User: The target is a bacterial YfcL family protein, possibly just one domain of it: MLEKYEQVIDQWIEDIVNNGDDDALFASGYLQGHVAVVLAKLDDAQESDFAALENNMAECMALARKELEDADFALVQTAWLDLRDRLLA

The starting binder is a nanobody: QVQLVESGGGLVQPGGSLRLSCAASGRMFLVSAMNWVRQPPGKGLEWVSGIDRPGTDTTYADSVEGRFTIIRDNDKKMVYLQMTSLKTEDTAVYYCARTLLYSTTLEYEGQGTQVTVSS

The two are predicted to dock like this:
Amino acid sequence: MLEKYEQVIDQWIEDIVNNGDDDALFASGYLQGHVAVVLAKLDDAQESDFAALENNMAECMALARKELEDADFALVQTAWLDLRDRLLA
Amino acid sequence: QVQLVESGGGLVQPGGSLRLSCAASGRMFLVSAMNWVRQPPGKGLEWVSGIDRPGTDTTYADSVEGRFTIIRDNDKKMVYLQMTSLKTEDTAVYYCARTLLYSTTLEYEGQGTQVTVSS
Repeated sequence: MLEKYEQVIDQWIEDIVNNGDDDALFASGYLQGHVAVVLAKLDDAQESDFAALENNMAECMALARKELEDADFALVQTAWLDLRDRLLA
Repeated sequence: QVQLVESGGGLVQPGGSLRLSCAASGRMFLVSAMNWVRQPPGKGLEWVSGIDRPGTDTTYADSVEGRFTIIRDNDKKMVYLQMTSLKTEDTAVYYCARTLLYSTTLEYEGQGTQVTVSS
């Protein structure tokens, strides 16, 4: 299960590297750091449930809202919704 | 673009201490690993130290390990190099560099800061 998520994330990043603008590079870089930590946490707990991933990412998004200016947070939030849709597909 | 401005260099005696600063501008600092590199007189660039985005994983060249400490302050967008037990061999222009996102390539754009260690 985690291998599937990692493959989706790798493809998502590859798309951004090849076709993304500076906004997309920033948003993906910020988000990927959080996702990597969440996936490591889930792997240690031997959880692969998408609900667990989504719940942990909601906490990350709350931190992002506090850390980032409004415009940068909006980019990260949009990137998360895109990645989330890819992970569910 | 990230703009990097180095400062804090100077003339110090062997065994002395000095703290270098790197002021970064731009949001890409928050998603970049940061590094110090140096250029001794008449020589090429030499990597000195690196620090990851959270600031928890630090790495050092063998020649400076135990004497130099890299620190980042993400709130102020600053990177520091605390240097102690300085040697004449540490004489160089020091540059701050970011690791390009999704790469191992270093990018440095500042003018550097001169450190001279001499009696």

Where do they meet?

Model: The modelled site is mostly helical, centred on the target's stretch from Asp22 to Val37, and mixes acidic, aromatic and aliphatic residues with glycines. All structures and effects on binding described here are computed predictions, not laboratory measurements. Numbering runs sequentially along each chain, without an antibody scheme, and residues belong to the binder unless I assign them to the target.

User: What happens with Met28Trp and Pro54Leu?

Model: Met28 rests on target Phe26, while Pro54 has no stable contact. The variant comes out ahead in the prediction and becomes the current lead. Trp28 spans target Asp22, Leu25 and Phe26, and Leu54 grazes target His34 and Val37. The broad indole may cover the helix better, though either mutation could contribute.

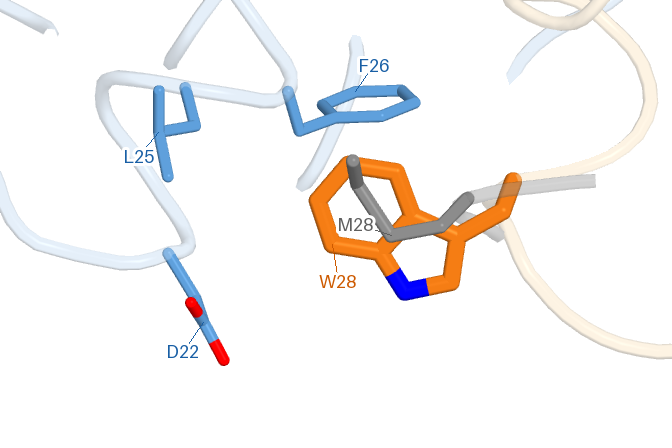
Met28Trp beside target Asp22, Leu25 and Phe26, with the old side chain gray, the new one orange and target residues blue. In every panel, a dashed line is a polar contact in that particular model; the discussion ignores those that don't recur across predictions.

User: And Arg27Asn?

Model: Arg27 forms salt bridges with target Asp23 and Asp72 and leans on target Phe26. The mutation is predicted to be very harmful, so arginine stays. The variant cannot be placed reliably, plausibly because short, neutral asparagine cannot replace those charge pairs.

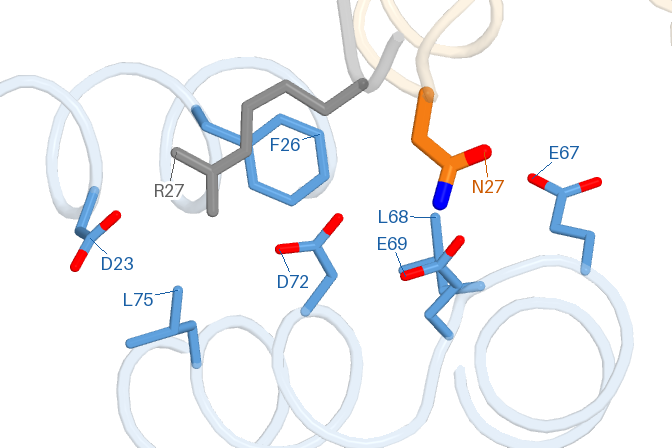
Arg27Asn, superimposed on the lead's pose, near target Asp23, Phe26 and Asp72.

User: What about Val31Ile?

Model: Val31 sits against target Phe26, Gly29 and Tyr30. The change is predicted to be harmless but brings no gain, and the lead keeps valine. Isoleucine touches the same residues, suggesting that its extra carbon fits without adding anything useful.

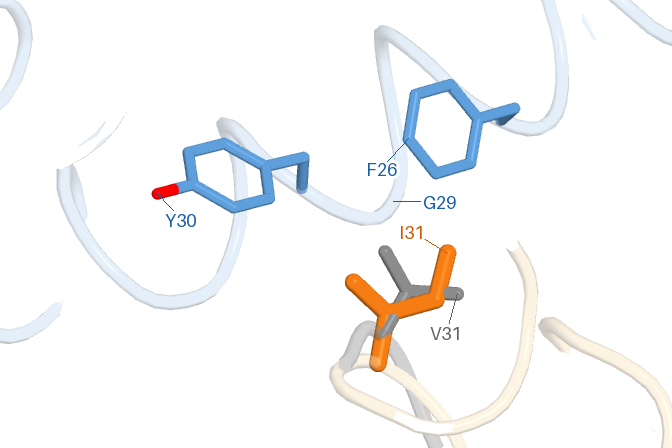
Val31Ile with target Phe26, Gly29 and Tyr30.

User: What does Trp28Met do?

Model: Trp28 covers target Asp22, Leu25 and Phe26. Restoring methionine is expected to reduce affinity, so tryptophan remains. Met28 reaches only target Phe26. This isolates a benefit from tryptophan, probably its wider packing surface.

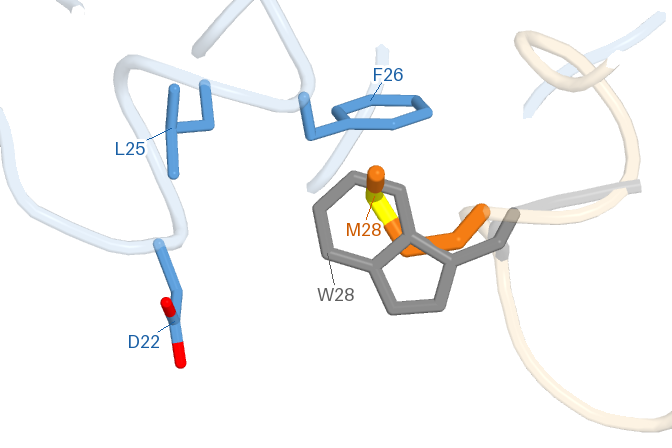
Trp28Met with target Asp22, Leu25 and Phe26.

User: How about Leu101Pro with Thr105Ile?

Model: Leu101 touches target Leu25 and Gly29, and Thr105 makes no lasting contact. The pair is predicted to be helpful, and both join the current lead. Pro101 keeps leucine's partners, Ile105 finds none, and Leu54 now settles against target Gly33 and His34. Proline might stiffen the binding loop, but the mutations' contributions cannot be separated.

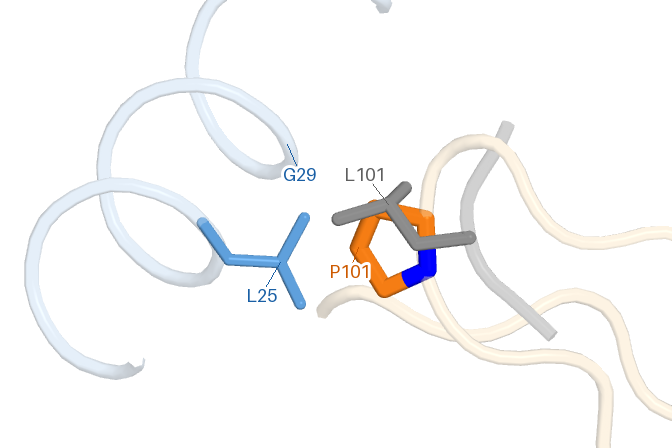
Leu101Pro with target Leu25 and Gly29.

User: And Ala33Asp with Leu100Gly?

Model: Neither original residue touches the target consistently. This variant comes out behind in the prediction and is dropped. The replacements make no stable contact either, although Arg53 gains a hydrogen bond to the backbone of target Gly29. The contacts do not explain the loss.

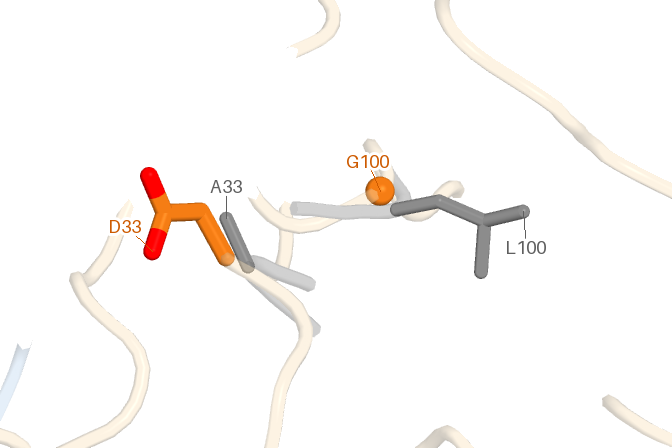
Ala33Asp and Leu100Gly, with no target residue near enough to draw.

User: What comes of Arg27Tyr and Leu54Asp?

Model: Arg27 pairs with target Asp23 and Asp72 and touches target Phe26, while Leu54 lies on target Gly33 and His34. The mutations are expected to reduce affinity sharply, leaving the lead unchanged. No dependable binding pose emerges. Removing a positive charge and adding a negative one probably suits this acidic target poorly.

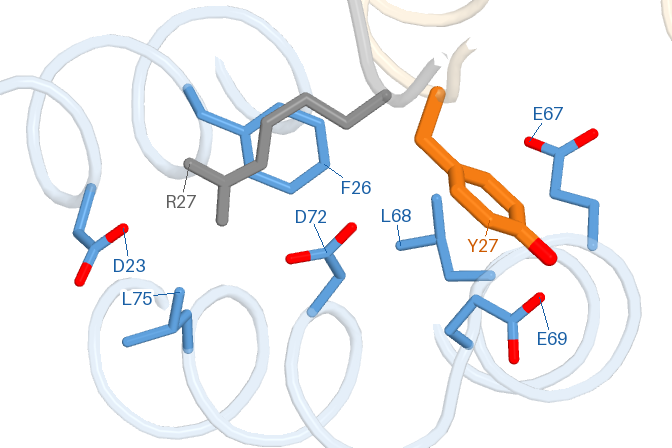
Arg27Tyr, superimposed on the lead's pose, near target Asp23, Phe26 and Asp72.

User: And Arg53Tyr?

Model: Arg53 rests against target Tyr30 and hydrogen-bonds to its backbone. The mutation is expected to enhance affinity and enters the current lead. Tyr53 hydrogen-bonds to the target backbone at Gly29, Tyr30, Gly33 and His34, and lies against target Tyr30 and Gly33. Glycines leave a helix's backbone accessible, which likely lets the ring and its hydroxyl approach closely.

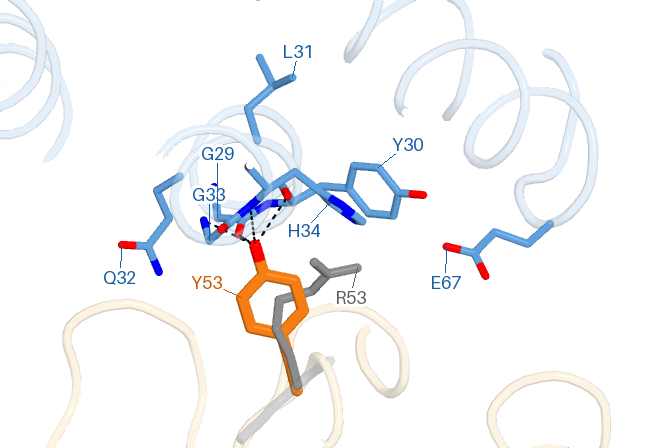
Arg53Tyr with target Gly29, Tyr30, Gly33 and His34.

User: What about Trp28Arg with Val31Ile?

Model: In this lead, Trp28 touches target Asp22 and Phe26, and Val31 meets target Phe26, Gly29 and Tyr30. The variant falls far behind in the prediction and is set aside. Arg28 and Arg27 both form salt bridges with target Asp22, but position 28 loses target Phe26. Ile31 keeps valine's contacts and was tolerated earlier, so Arg28 is the likelier cause: charge pairing apparently cannot replace aromatic packing here.

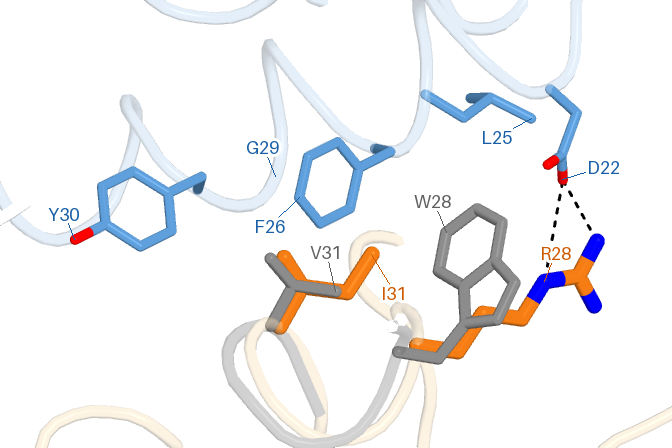
Trp28Arg and Val31Ile with target Asp22, Leu25, Phe26, Gly29 and Tyr30.

User: How do Val31Trp and Tyr53Phe fare?

Model: Val31 nestles against target Phe26, Gly29 and Tyr30, while Tyr53 bonds to the neighbouring target backbone. Together the mutations are predicted to be very harmful, and neither is kept. The binder's placement becomes uncertain. Tryptophan may be too bulky, and phenylalanine lacks the hydrogen-bonding hydroxyl, so either could be responsible.

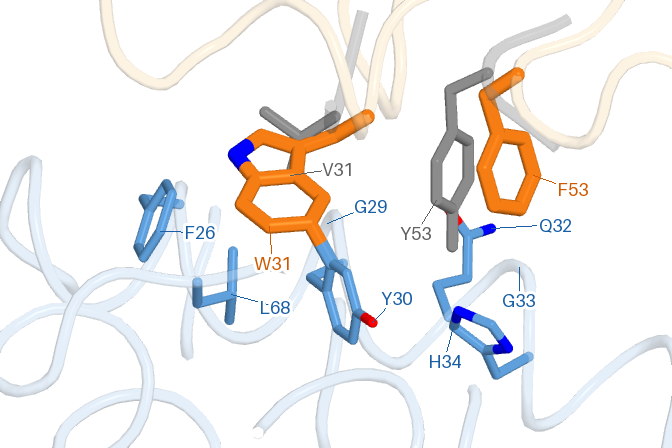
Val31Trp and Tyr53Phe with target Phe26, Gly29, Tyr30, Gly33 and His34.

User: And Leu30Met with Pro101Glu?

Model: Leu30 touches target Glu67, and Pro101 sits on target Gly29. A large reduction in affinity is expected, so the lead stands. Met30 reaches target Glu67 and Leu68, whereas Glu101 has no stable contact. Glutamate seems the likelier problem, since it puts a charge where nonpolar leucine and proline both fit, but it is not tested alone.

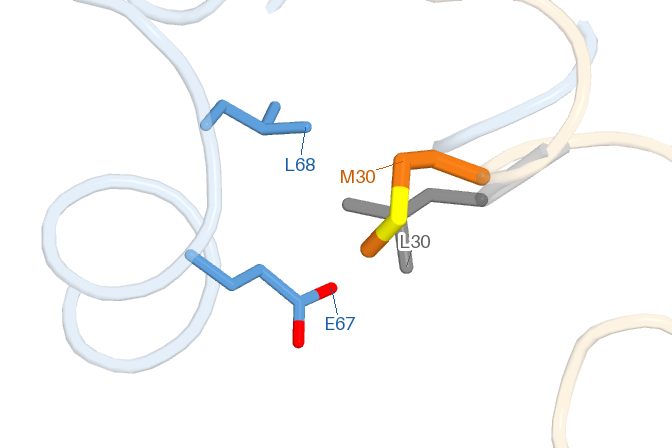
Leu30Met with target Glu67 and Leu68.

User: What happens with Leu30Asn and Tyr102Met?

Model: Leu30 contacts target Glu67. Tyr102 fits against target Ile13, Val17, Leu25, Ser28 and Gln32, hydrogen-bonding to the target's Ser28 side chain and Ser28 and Gly29 backbone. The variant comes out far behind in the prediction and is discarded. Asn30 shifts to target Leu68, and Met102 retains only target Val17 and Leu25. Losing tyrosine's packing and hydrogen bonds probably matters, though Asn30 may contribute.

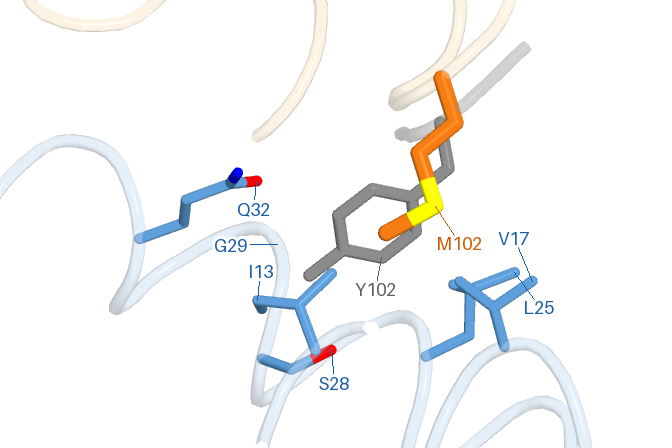
Tyr102Met with target Ile13, Val17, Leu25, Ser28, Gly29 and Gln32.

User: What about Val31Trp with Tyr102Phe?

Model: Val31 lies on target Phe26, Gly29 and Tyr30, and Tyr102 combines packing with hydrogen bonds to target Ser28 and Gly29. This pair is predicted to be strongly harmful and is not adopted. The pose is too uncertain to read contacts from. Both variants containing Trp31 behave this way, so crowding there is plausible, and the cost of losing Tyr102's hydroxyl remains unclear.

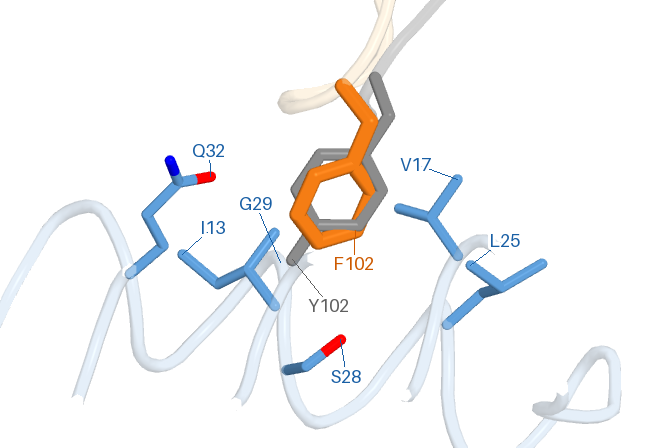
Tyr102Phe with target Ile13, Val17, Leu25, Ser28, Gly29 and Gln32.

User: And Leu54Ile with Tyr102Trp?

Model: Leu54 covers target Gly33 and His34, while Tyr102 reaches from target Ile13 and Val17 to its hydrogen-bond partners, target Ser28 and Gly29. The prediction puts this variant far behind the lead, which stays. Ile54 keeps leucine's contacts, and Leu30 gains target Leu68. Trp102 touches target Ile13, Val17, Ser28, Gly29 and Gln32, but loses target Leu25 and the hydrogen bonds. Aromatic bulk alone seems insufficient, although Ile54 could also carry a cost.

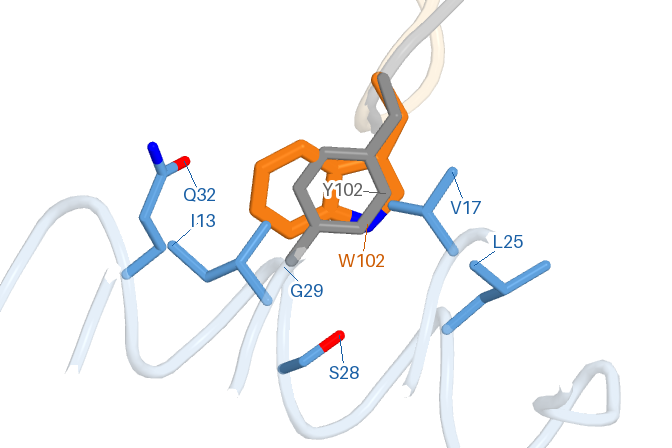
Tyr102Trp with target Ile13, Val17, Leu25, Ser28, Gly29 and Gln32.

User: What do Trp28Met and Leu54Phe do?

Model: Trp28 rests on target Asp22 and Phe26, and Leu54 on target Gly33 and His34. The combination is expected to reduce affinity greatly and is left out. Met28 touches target Leu25 and Phe26, Phe54 adds target Val37, and Pro101 regains target Leu25, but Tyr53 stops packing against target Tyr30. Methionine was already unfavourable alone, and the larger Phe54 may disturb its neighbour.

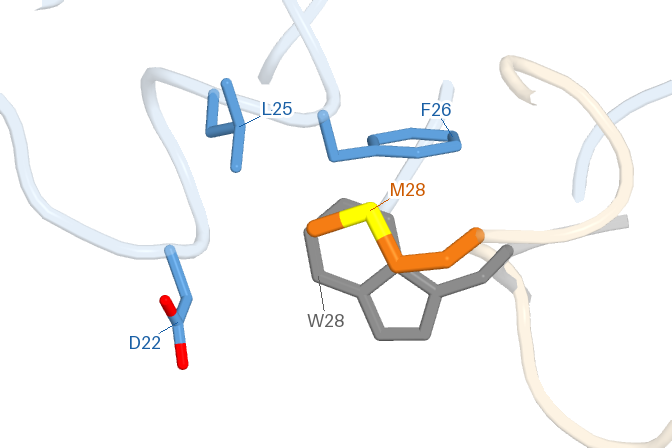
Trp28Met with target Asp22, Leu25 and Phe26.

User: How about Tyr53Trp?

Model: Tyr53 lies against target Tyr30 and Gly33 and bonds to the backbone around them. The mutation is predicted to be harmful, so tyrosine stays. Trp53 touches target Gly33 and His34 without those hydrogen bonds, and Leu54 loses its contacts with the same residues. The larger ring seems to displace leucine while giving up tyrosine's polar interactions.

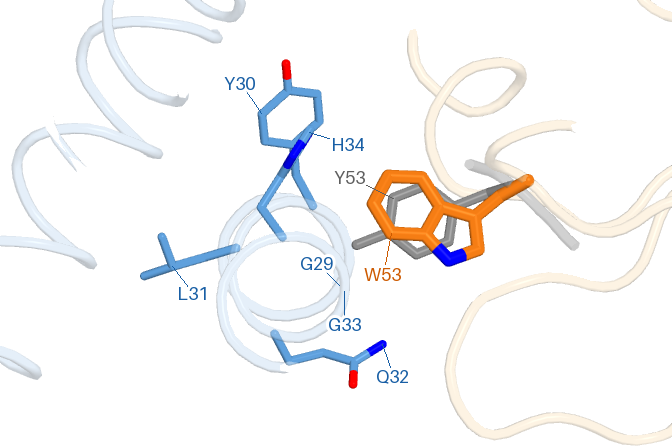
Tyr53Trp with target Gly29, Tyr30, Gly33 and His34.

User: And Tyr53Arg with Tyr102Asn?

Model: Both tyrosines pack against and hydrogen-bond to the target helix around Gly29. This variant comes out far behind in the prediction, and the lead is unchanged. Arg53 holds only target Tyr30, while Asn102 touches target Val17 and hydrogen-bonds to target Gln32. Arginine ranked below tyrosine earlier, and small asparagine probably adds to the loss by leaving hydrophobic surface uncovered.

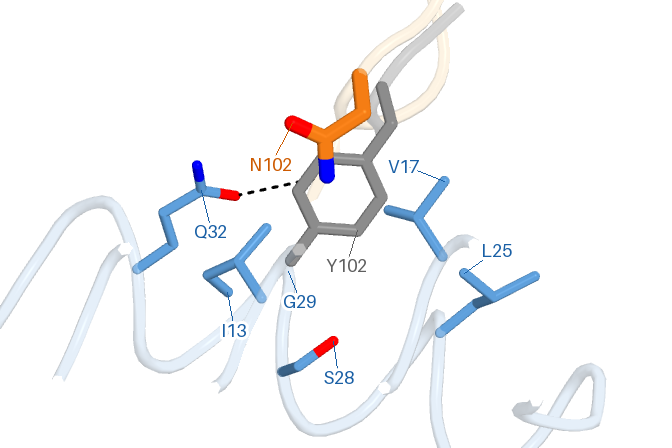
Tyr102Asn with target Ile13, Val17, Leu25, Ser28, Gly29 and Gln32.

User: What about Val31Ser with Tyr102Val?

Model: Val31 meets target Phe26, Gly29 and Tyr30, and Tyr102 occupies the patch around target Ile13, Val17 and Ser28. The mutations are predicted to be very harmful and are not carried forward. No trustworthy pose results. Both shrink a contacting side chain, so lost packing is a reasonable guess, with neither singled out.

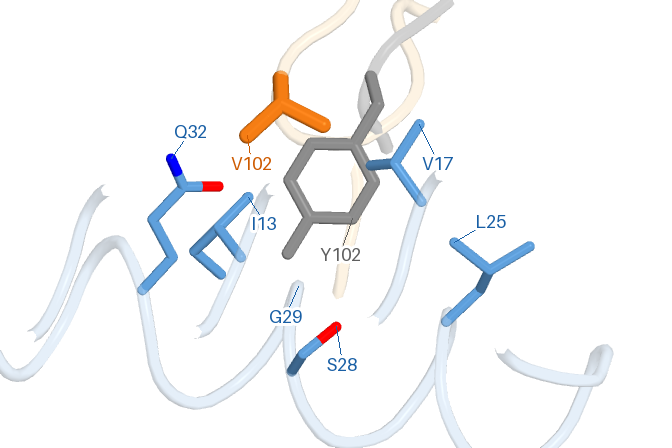
Tyr102Val with target Ile13, Val17, Leu25, Ser28, Gly29 and Gln32.

User: Which design ranks best overall?

Model: It carries Met28Trp, Arg53Tyr, Pro54Leu, Leu101Pro and Thr105Ile: QVQLVESGGGLVQPGGSLRLSCAASGRWFLVSAMNWVRQPPGKGLEWVSGIDYLGTDTTYADSVEGRFTIIRDNDKKMVYLQMTSLKTEDTAVYYCARTLPYSTILEYEGQGTQVTVSS

It comes out far ahead of the start in the prediction, with moderate confidence in the modelled interface.

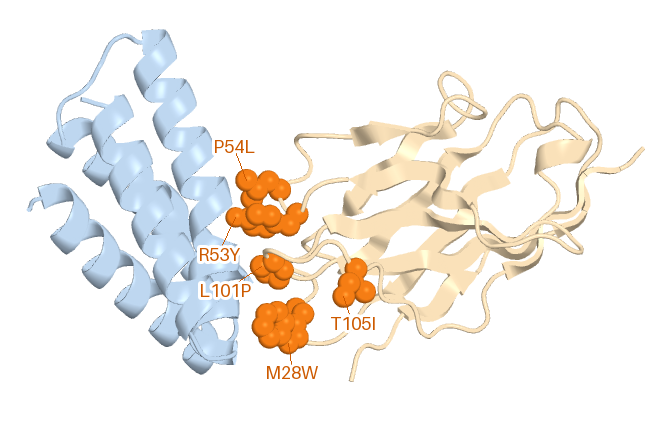
The final complex, with the target pale blue, the binder pale orange and side chains that differ from the start as orange spheres.

User: What does this target want from a binder?

Model: The predictions favor arginine at 27 to pair with target Asp23 and Asp72, tryptophan at 28 over target Phe26, and tyrosine at 53 against the backbone around target Gly29 and Gly33. Single mutations support each. They also favor tyrosine at 102, combining hydrophobic packing with hydrogen bonds at target Ser28 and Gly29, though its replacements always came with another mutation.

Around these, modest nonpolar side chains appear to suit: valine or isoleucine at 31 and, on less direct evidence, leucine at 30 and 54 and proline at 101. The predictions argue against removing Arg27's charge, trading aromatic packing for a salt bridge, or sacrificing tyrosine's hydrogen bonds for a larger ring. Paired mutations also suggest avoiding tryptophan at 31 and acidic residues at 54 and 101.